The target is a repeat protein of the TIGR01451 family from Salipiger aestuarii, and the sequence here may be just one of its domains. The binder is a 121-residue nanobody, numbered sequentially along its chain rather than by an antibody scheme.

Target sequence: MPTKHDIPDYRHGETLQLSVTLSNDGGPVTSGTVVFRAGQRGQAALVELPLTHAGSGLWTLDANASALAPLTSGAVFGYEIWETASARVFLTGELRVNRSLSVPT

Starting nanobody: EVQLVESGGGLVQPGGSLRLSCAASGSISNIDYMAWYRQAPGKGRELVAGISYLGLEYYADSVKGRFTISRDNAKNTLYLQMNSLRPEDTAVYYCAFKLPTGDEGDGKFYWGQGTLVTVSS

Predicted complex (target, then binder):
């Protein structure tokens, strides 16, 4: 069963940083391809980004604003963190994208 | 219920080619990721290749340069072109479709029943 965890306040145009610790029946997940994907709930992804393994099953994402540009402000998106090798979804949640206070140039 | 149907498996000599297809029966939309997995006798299931709705492609190192994955989003059909086949590619090949999180449940994968590929002289 995936763990649910919501991201209540991501400001459009900023970086998104997150960390998760992943494990399976064989212990920490230390290899493979771990993916962050986000899109409208129930719809195909608008964003897919790989996570980086930082040791002992800790995986990190440091997504810059251009990578997240398809996630428009004022909307709530569904996101998942999952792994291709095991075909498992580890984390799901909502990502709320709030308006930037200024327009980036 | 959605069922996945694989086709295109068979017996082929080393160096040969096969093209696998996987289609969904019934109506299915919003497929986030489609992939081929394989399982050889006495071994665990492993990813062969995957392709996302956005067109990002994932390949196992053992098949890079020999296999090409593609999908037809209008028909919800997945393909695997396998070239330069080797005896170690012998396995039952399964297709899998991943749906995004939604009202019907989180991270659901649909699996086919498999098609046998045998590479032998």
């Amino acid at each position: 069963m995936p763990t649910k965890h919501d991201i209540p306040d991501y400001r459009h145009g900023e970086t998104l940083q997150l960390s998760v610790t992943l494990s399976n029946d064989g212990g920490p997940v230390t290899s493979g391809t771990v993916v962050f994907r986000a899109g409208q709930r129930g719809q195909a992804a608008l964003v897919e980004l790989p996570l980086t393994h930082a040791g002992s099953g800790l995986w990190t994402l440091d997504a810059n604003a251009s990578a997240l540009a398809p996630l428009t402000s004022g909307a709530v998106f569904g996101y998942e963190i999952w792994e291709t090798a095991s075909a498992r979804v580890f984390l799901t949640g909502e990502l709320r994208v709030n308006r930037s206070l200024s327009v980036p140039t | 219920e959605v069922q996945l149907v694989e086709s295109g498996g068979g017996l082929v000599q080393p160096g040969g080619s096969l093209r696998l297809s996987c289609a969904a029966s019934g109506s299915i939309s919003n497929i986030d990721y489609m992939a081929w997995y394989r399982q050889a006798p006495g071994k665990g299931r492993e990813l062969v290749a995957g392709i996302s709705y956005l067109g990002l492609e994932y390949y196992a190192d053992s098949v890079k340069g020999r296999f090409t994955i593609s999908r037809d989003n209008a028909k919800n059909t997945l393909y695997l072109q396998m070239n330069s086949l080797r005896p170690e590619d012998t396995a039952v090949y399964y297709c899998a479709f991943k749906l995004p999180t939604g009202d019907e449940g989180d991270g659901k994968f649909y699996w086919g029943q498999g098609t046998l590929v045998t590479v032998s002289s």

The site on the target is a set of strands carrying the charged R37, E48 and E80 and the aromatic W82, bordered by loops at Q40 to A45 and T84 to A85. All three nanobody CDRs reach it, along with some framework residues. Every structure below is a computer model, and every effect on binding is predicted from those models rather than measured.

Trial 1 makes D32G/Y33L/K98N/G102D, and there is reason to expect much weaker binding than at the start. The starting binder forms salt bridges from D32 to the target's R37 and from K98 to the target's E80, while its Y33 rests against the target's W82 and T84. The variant has no reliable pose to inspect, but removing both charged partners and an aromatic ring is a plausible cause.

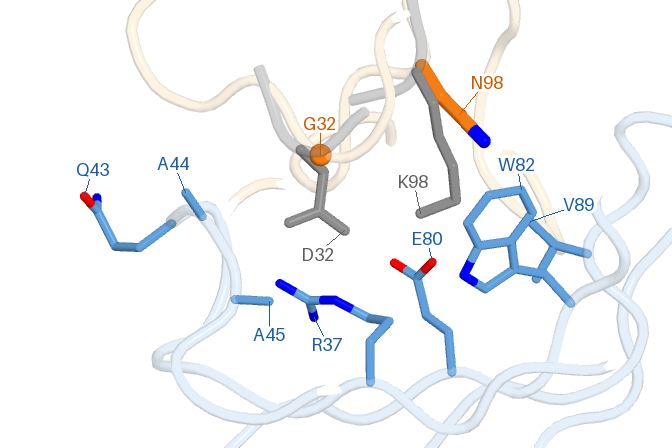
K98N and D32G near the target's R37, E80 and W82, with old side chains gray, new ones orange and target residues blue. Each close-up shows one of several predicted models, with close polar atoms joined by dashes; some don't hold up in repeat predictions, and the text doesn't count them.

Trial 2, Y33F/Y53N/K98R/D103Y, is predicted to benefit binding. In CDR3, D103 has no lasting contact, whereas Y103 lies against the target's A38 to R41 and G78 to E80 and hydrogen bonds to the backbone of its Q43. Glycines leave backbone exposed, which suits a flat ring. In CDR2, N53 keeps tyrosine's contact with the target's A44 and adds hydrogen bonds to its R37 and A45 backbone. F33 and R98 preserve their predecessors' contacts. The four edits share the credit and are all carried forward.

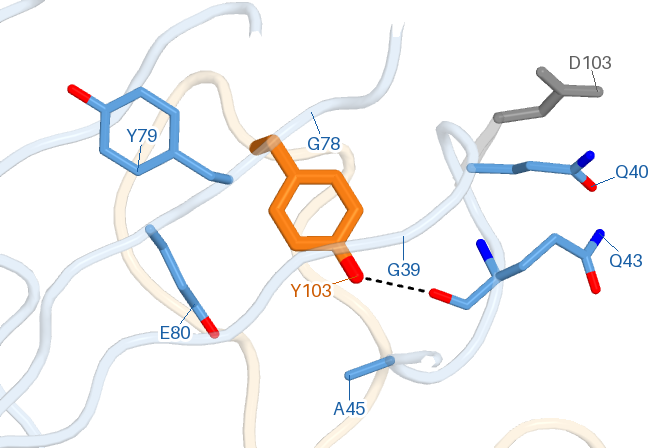
D103Y beside the target's G39, Q40, G78, Y79 and E80.

Trial 3 sets L54F/Y58E/F109G against the best design so far, and predicted binding is much weaker. Binder E58 hydrogen bonds to the target's T33 and T84 but gives up tyrosine's contacts with V35 and E48, and brings a negative charge near the latter. G109 abandons the target's W82 and A87. Losing two rings probably outweighs the contact that F54 adds with the target's A45.

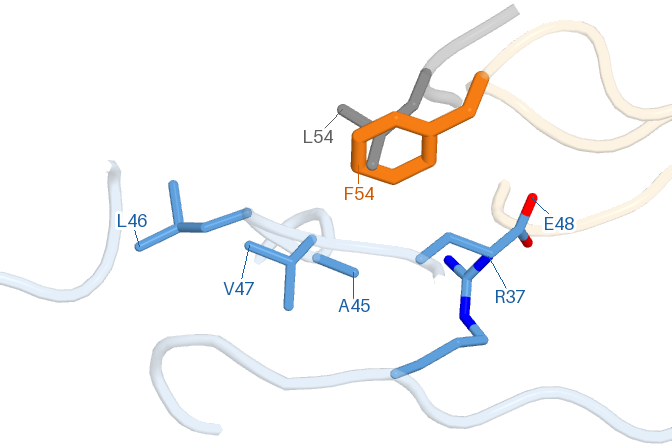
L54F beside the target's A45, L46, V47 and E48.

In trial 4, the E104D/F109Y variant is predicted to be a better binder, and both edits are kept. The local contacts do not explain this: the shorter D104 loses a salt bridge to the target's R41, and Y109 holds the target's A87 but no longer W82. Elsewhere, binder D32 and T101 regain hydrogen bonds to the backbone of target A45 and G42, so the interface may settle more comfortably overall.

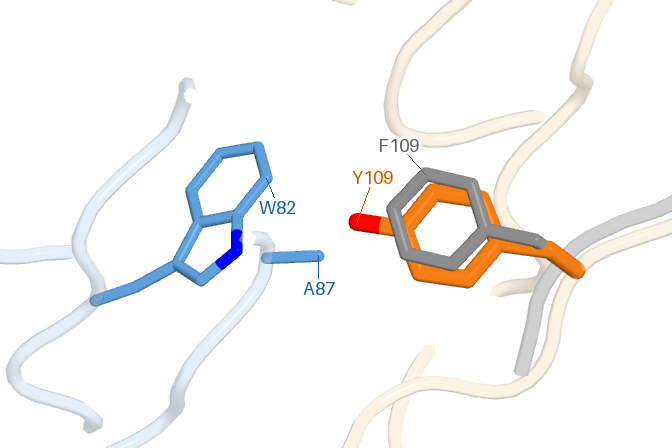
F109Y with the target's W82 and A87.

Trial 5 makes G102K/Y103D, and we can expect far weaker binding. The tyrosine's broad contact shrinks to one hydrogen bond from the D103 backbone to the target's R41. K102 loses glycine's backbone bond to that same arginine, and the pose shifts. The missing ring seems the larger loss.

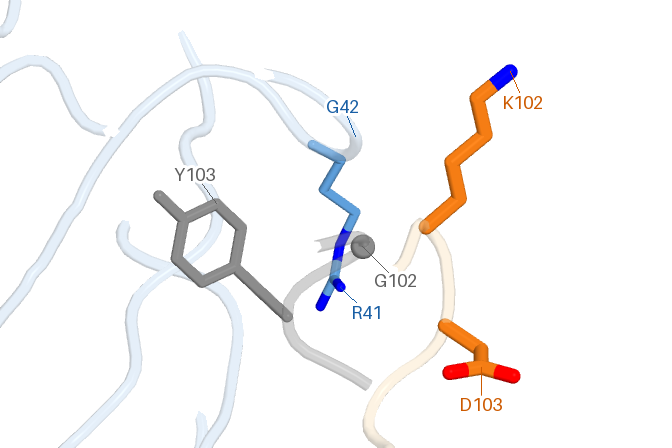
Y103D and G102K near the target's R41 and G42.

In trial 6, S52K/L54I is predicted to be very harmful. Binder S52 hydrogen bonds to the target's E48, and L54 sits against target V47 and E48. Lysine might seem a natural partner for glutamate, but no dependable pose emerges. It may be too long for serine's place, or the branching of isoleucine may fit poorly.

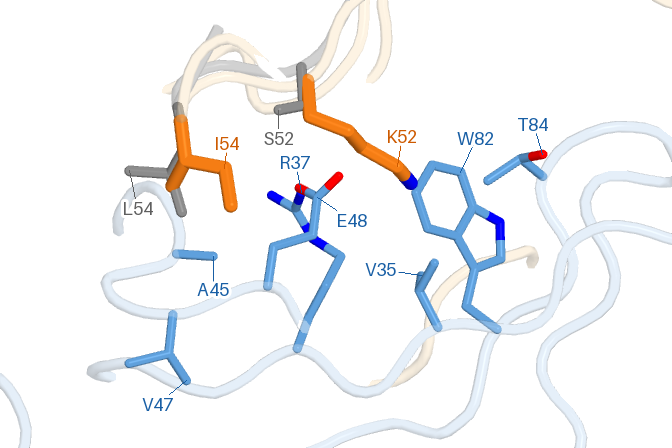
L54I and S52K laid onto the earlier pose, near the target's V35, V47 and E48.

Trial 7 compares Y58W/Y103R with the best design so far: much weaker in prediction. Again the model cannot place the binder with confidence. Two well-connected tyrosines go at once, and tryptophan lacks the hydroxyl with which Y58 can bond to the target's E48. Arginine at 103 would also put positive charge near the target's R41.

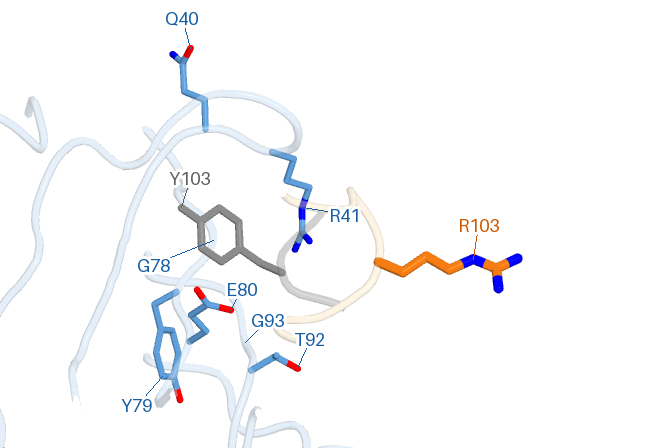
Y103R laid onto the earlier pose, near the target's R41, G78, Y79 and E80.

In trial 8, the L56N/G102K/G107A variant is modelled as a better binder, and all three edits are carried forward. The contacts offer little explanation. N56 loosens leucine's contact with the target's E48, K102 gives up the backbone bond to target R41, and A107 only grazes target W82, A87 and V89. Since G102K is tolerated here, Y103D becomes the likelier culprit in trial 5.

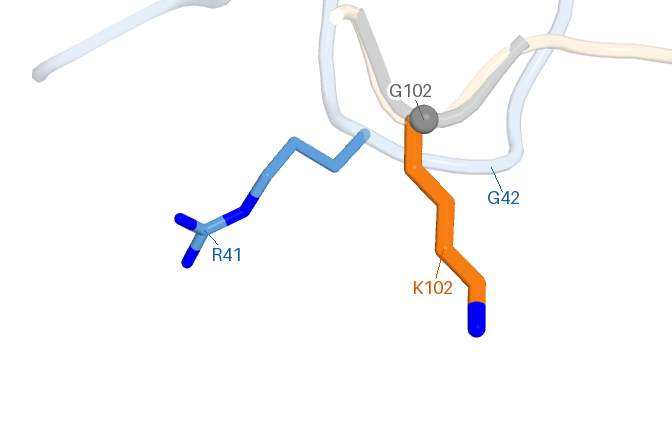
G102K beside the target's R41 and G42.

Trial 9 makes Y103D/D106S, and there is reason to expect weaker binding. By now Y103 hydrogen bonds to the backbone of target G39 and, through its own backbone, to target T92. Aspartate loses these bonds and the packing, and merely brushes the target's R41. D106 has only faint contacts to lose, so suspicion falls on position 103 again.

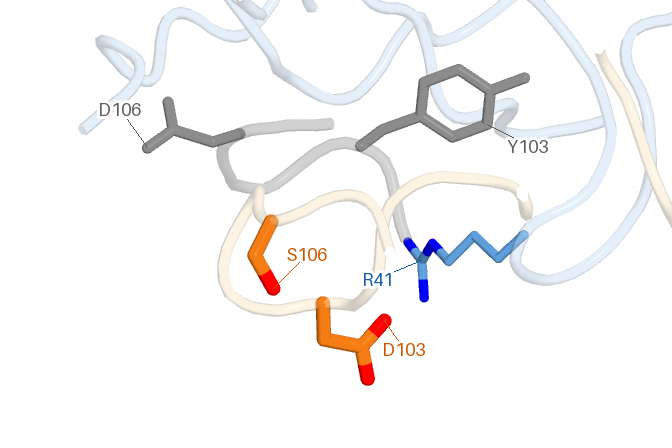
Y103D and D106S, with the target's R41.

In trial 10, D104F/Y109L is computed to harm binding. F104 stays as marginal to the target's T92 as aspartate is, so the new ring gains nothing evident. L109 scarcely reaches the target's A87, on which tyrosine rests. A hydrophobic side chain is unlikely to help without a surface to bury itself against.

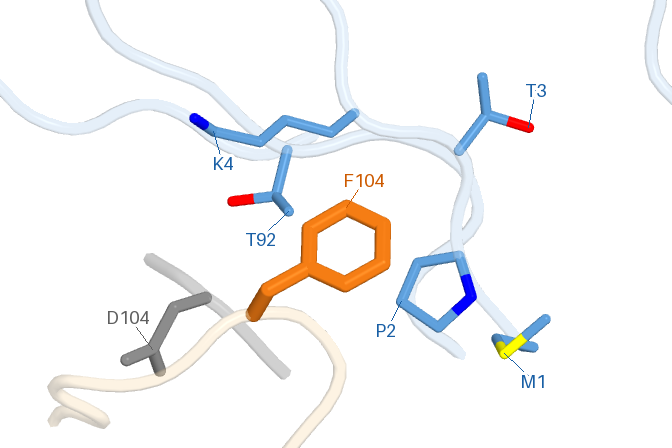
D104F with the target's P2, K4 and T92.

Trial 11 sets F33Y/N53V/Y103V/A107W against the best design so far, and predicted binding falls sharply. Y33 keeps the contact with target W82, and W107 gains packing against target R37, E80 and V89. However, V53 cannot make asparagine's side-chain hydrogen bonds, and V103 has no lasting contact. The new tryptophan apparently cannot make up for these losses.

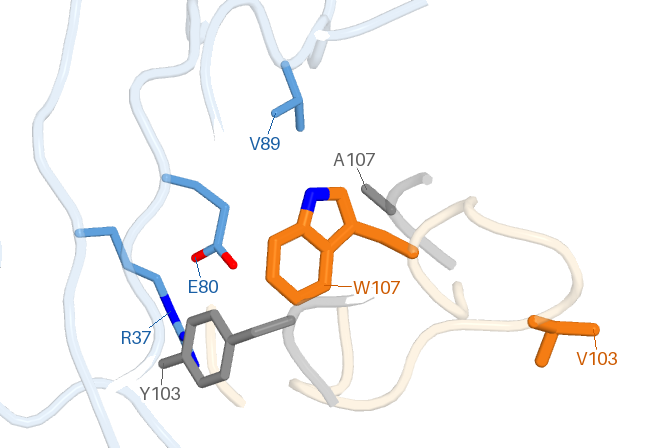
Y103V and A107W, with the target's R37, E80 and V89.

In trial 12, the F33I/A107P variant is predicted to be a worse binder. I33 touches the target's R37 as well as W82, and P107 meets target V89. Meanwhile binder D32 stops packing against R37, and binder R98 against W82. Isoleucine may disturb this cluster, or proline may constrain CDR3 unfavorably.

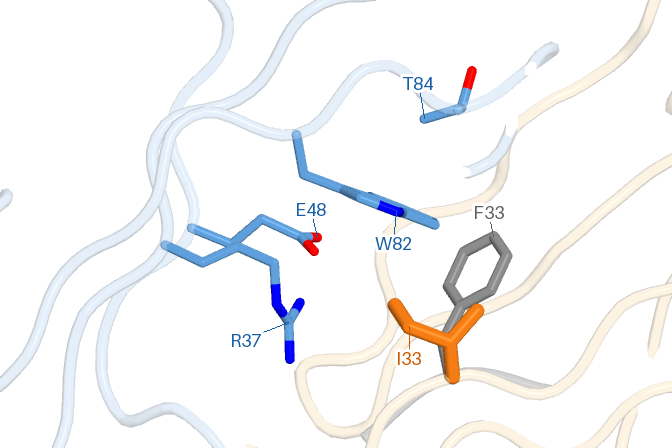
F33I among the target's R37, E48, W82 and T84.

Trial 13 makes L54Y/G105V, which we can expect to weaken binding greatly. Binder L54 lies along the target's L46 to E48, while G105 only skims target P2, V89 and T92. The variant yields no trustworthy pose. Tyrosine may be too bulky, or CDR3 may need the backbone freedom of glycine.

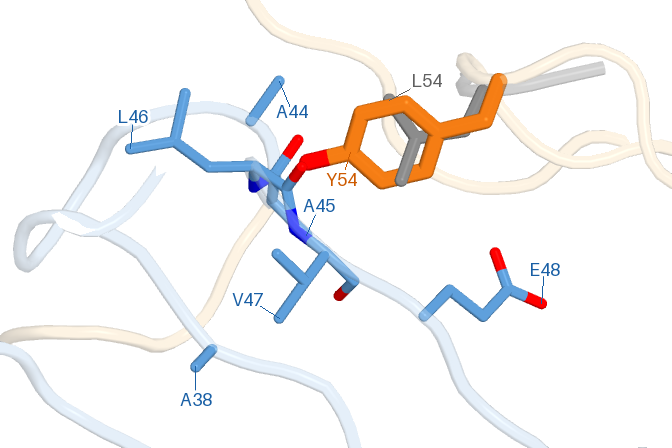
L54Y laid onto the earlier pose, near the target's L46, V47 and E48.

In trial 14, S52L/D106L/Y109F is predicted to be strongly detrimental. L52 packs against the target's V35, E48 and W82, but the serine's hydrogen bond to E48 is gone, as is the one from binder N53 to target R37. L106 reaches the target's M1, and F109 stays on its A87. Covering a carboxylate with leucine while removing its polar partner is probably costly.

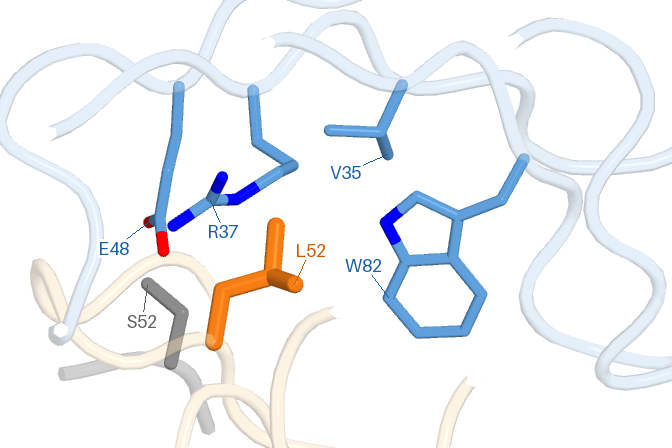
S52L among the target's V35, R37, E48 and W82.

Trial 15 compares F33V/M34K/T101P with the best design so far: weaker by prediction. V33 still meets the target's W82, P101 keeps the backbone hydrogen bond to target G42, and position 34 has no steady target contact either way. These contacts explain little, though position 34 usually points into a nanobody's core, where lysine would be unwelcome.

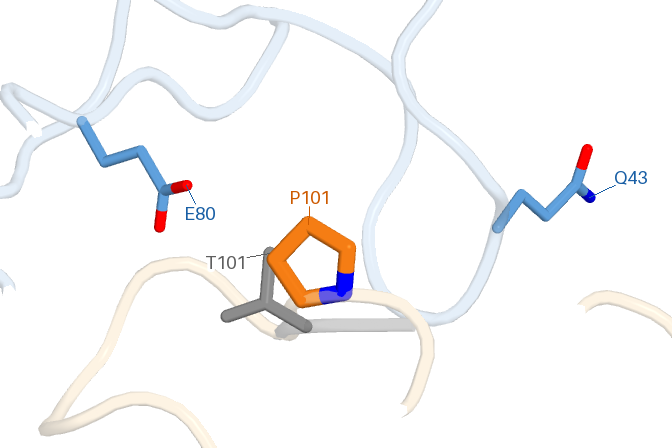
T101P with the target's Q43 and E80.

In trial 16, the N30S/L54F/T101V/Y103L variant is modelled as a far worse binder. L103 retains only the target's G78 from tyrosine's wide footprint, and V101 loses the backbone bond to target G42. S30 stays peripheral, and F54 again adds target A45. Leucine seems a poor stand-in for the ring at 103.

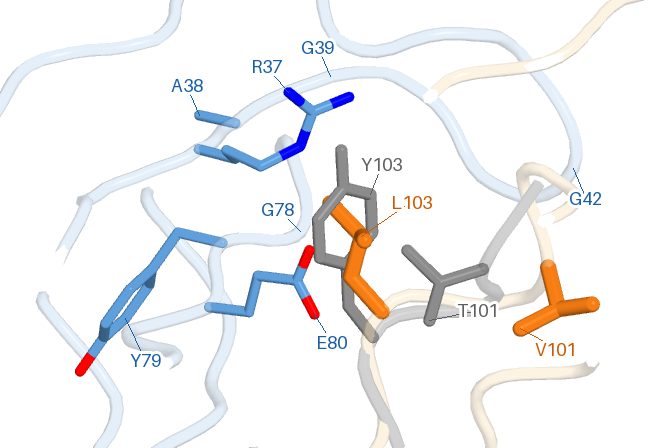
Y103L and T101V near the target's G39, G42, G78 and E80.

Trial 17 makes S52T/P100K/D104S/Y109H, and there is reason to expect much weaker binding. T52 keeps the hydrogen bond to the target's E48, and K100 gains a salt bridge to its E80. Yet K100 loses proline's contact with target G42, S104 and H109 make little or no contact, and the unedited Y103 loses its hydrogen bonds to target G39 and T92. The proline may help hold CDR3 in shape.

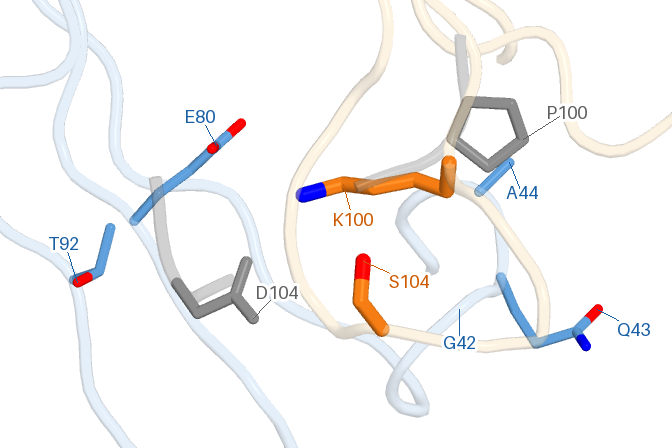
P100K and D104S, with the target's G42, Q43, E80 and T92.

In trial 18, I31V/T101P is predicted to hurt binding. V31 just brushes the target's A44, where isoleucine has no steady contact. This time P101 packs against target E80 and T92 and loses the backbone bond to G42, while binder Y103 slips off target A38. Proline's contacts differ from trial 15, so its rigid backbone may matter more than any one bond.

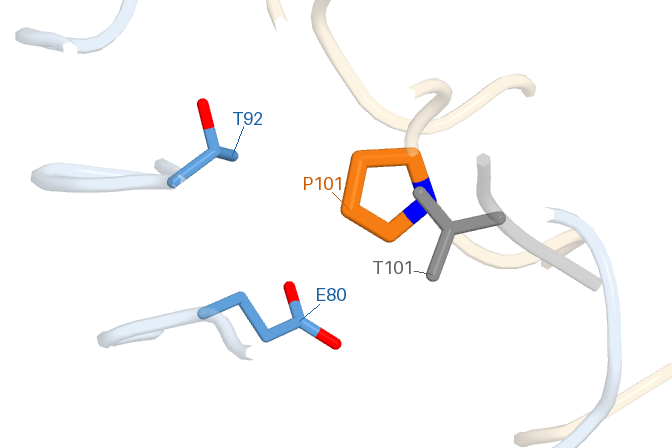
T101P beside the target's E80 and T92.

Trial 19 sets S52L/T101E/K102T against the best design so far, and computed binding is far weaker. E101 gains a salt bridge to the target's R41 but presses against the like-charged E80. T102 remains marginal. As in trial 14, L52 forfeits the hydrogen bond to target E48, and binder N53 loses its bond to target R37, which suggests that leucine unsettles CDR2.

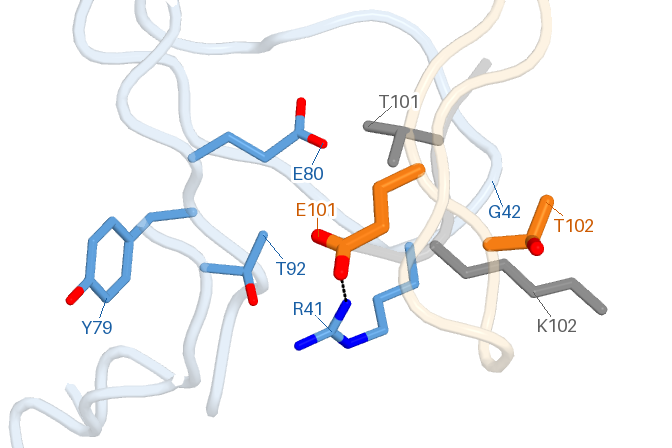
T101E and K102T near the target's R41, G42 and E80.

The best design overall is the one from trial 8. It carries Y33F/Y53N/L56N/K98R/G102K/D103Y/E104D/G107A/F109Y, has a confidently modelled interface, and is predicted to bind much more strongly than the starting nanobody.

Final nanobody: EVQLVESGGGLVQPGGSLRLSCAASGSISNIDFMAWYRQAPGKGRELVAGISNLGNEYYADSVKGRFTISRDNAKNTLYLQMNSLRPEDTAVYYCAFRLPTKYDGDAKYYWGQGTLVTVSS

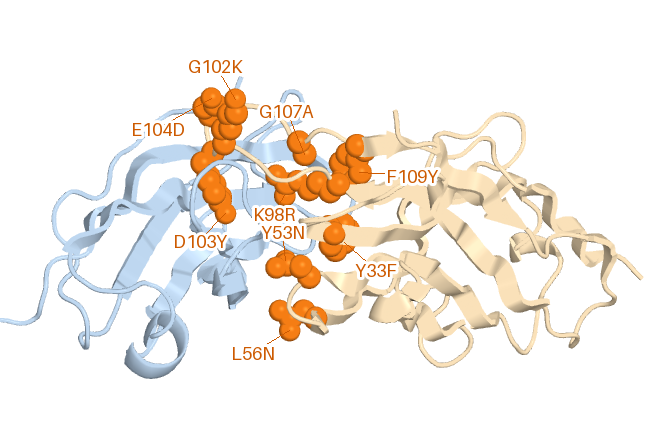
The whole final complex, with the target pale blue, the binder pale orange and side chains that differ from the start as orange spheres.

Because edits always come in groups, each preference is an inference. The predictions favor a tyrosine at binder position 103, lying across the target's A38 to R41 and G78 to E80. They also favor well-placed partners for the target's charges: D32 and N53 for R37, a positive residue such as R98 for E80, and the hydroxyls of S52 and Y58 for E48. Around these, the binder's F33 meets target W82, L54 follows target L46 to E48, and Y109 covers target A87. Binder P100 and T101 hold the target's loop at G42, while framework Y37 and L47 meet its loop around A85.

The predictions disfavor designs that replace the ring at binder position 103, enlarge 52, put aromatics at 54, put aliphatic residues at 33, or alter P100 and T101. An extra salt bridge or hydrophobic contact is not expected to help when it comes at the expense of this arrangement.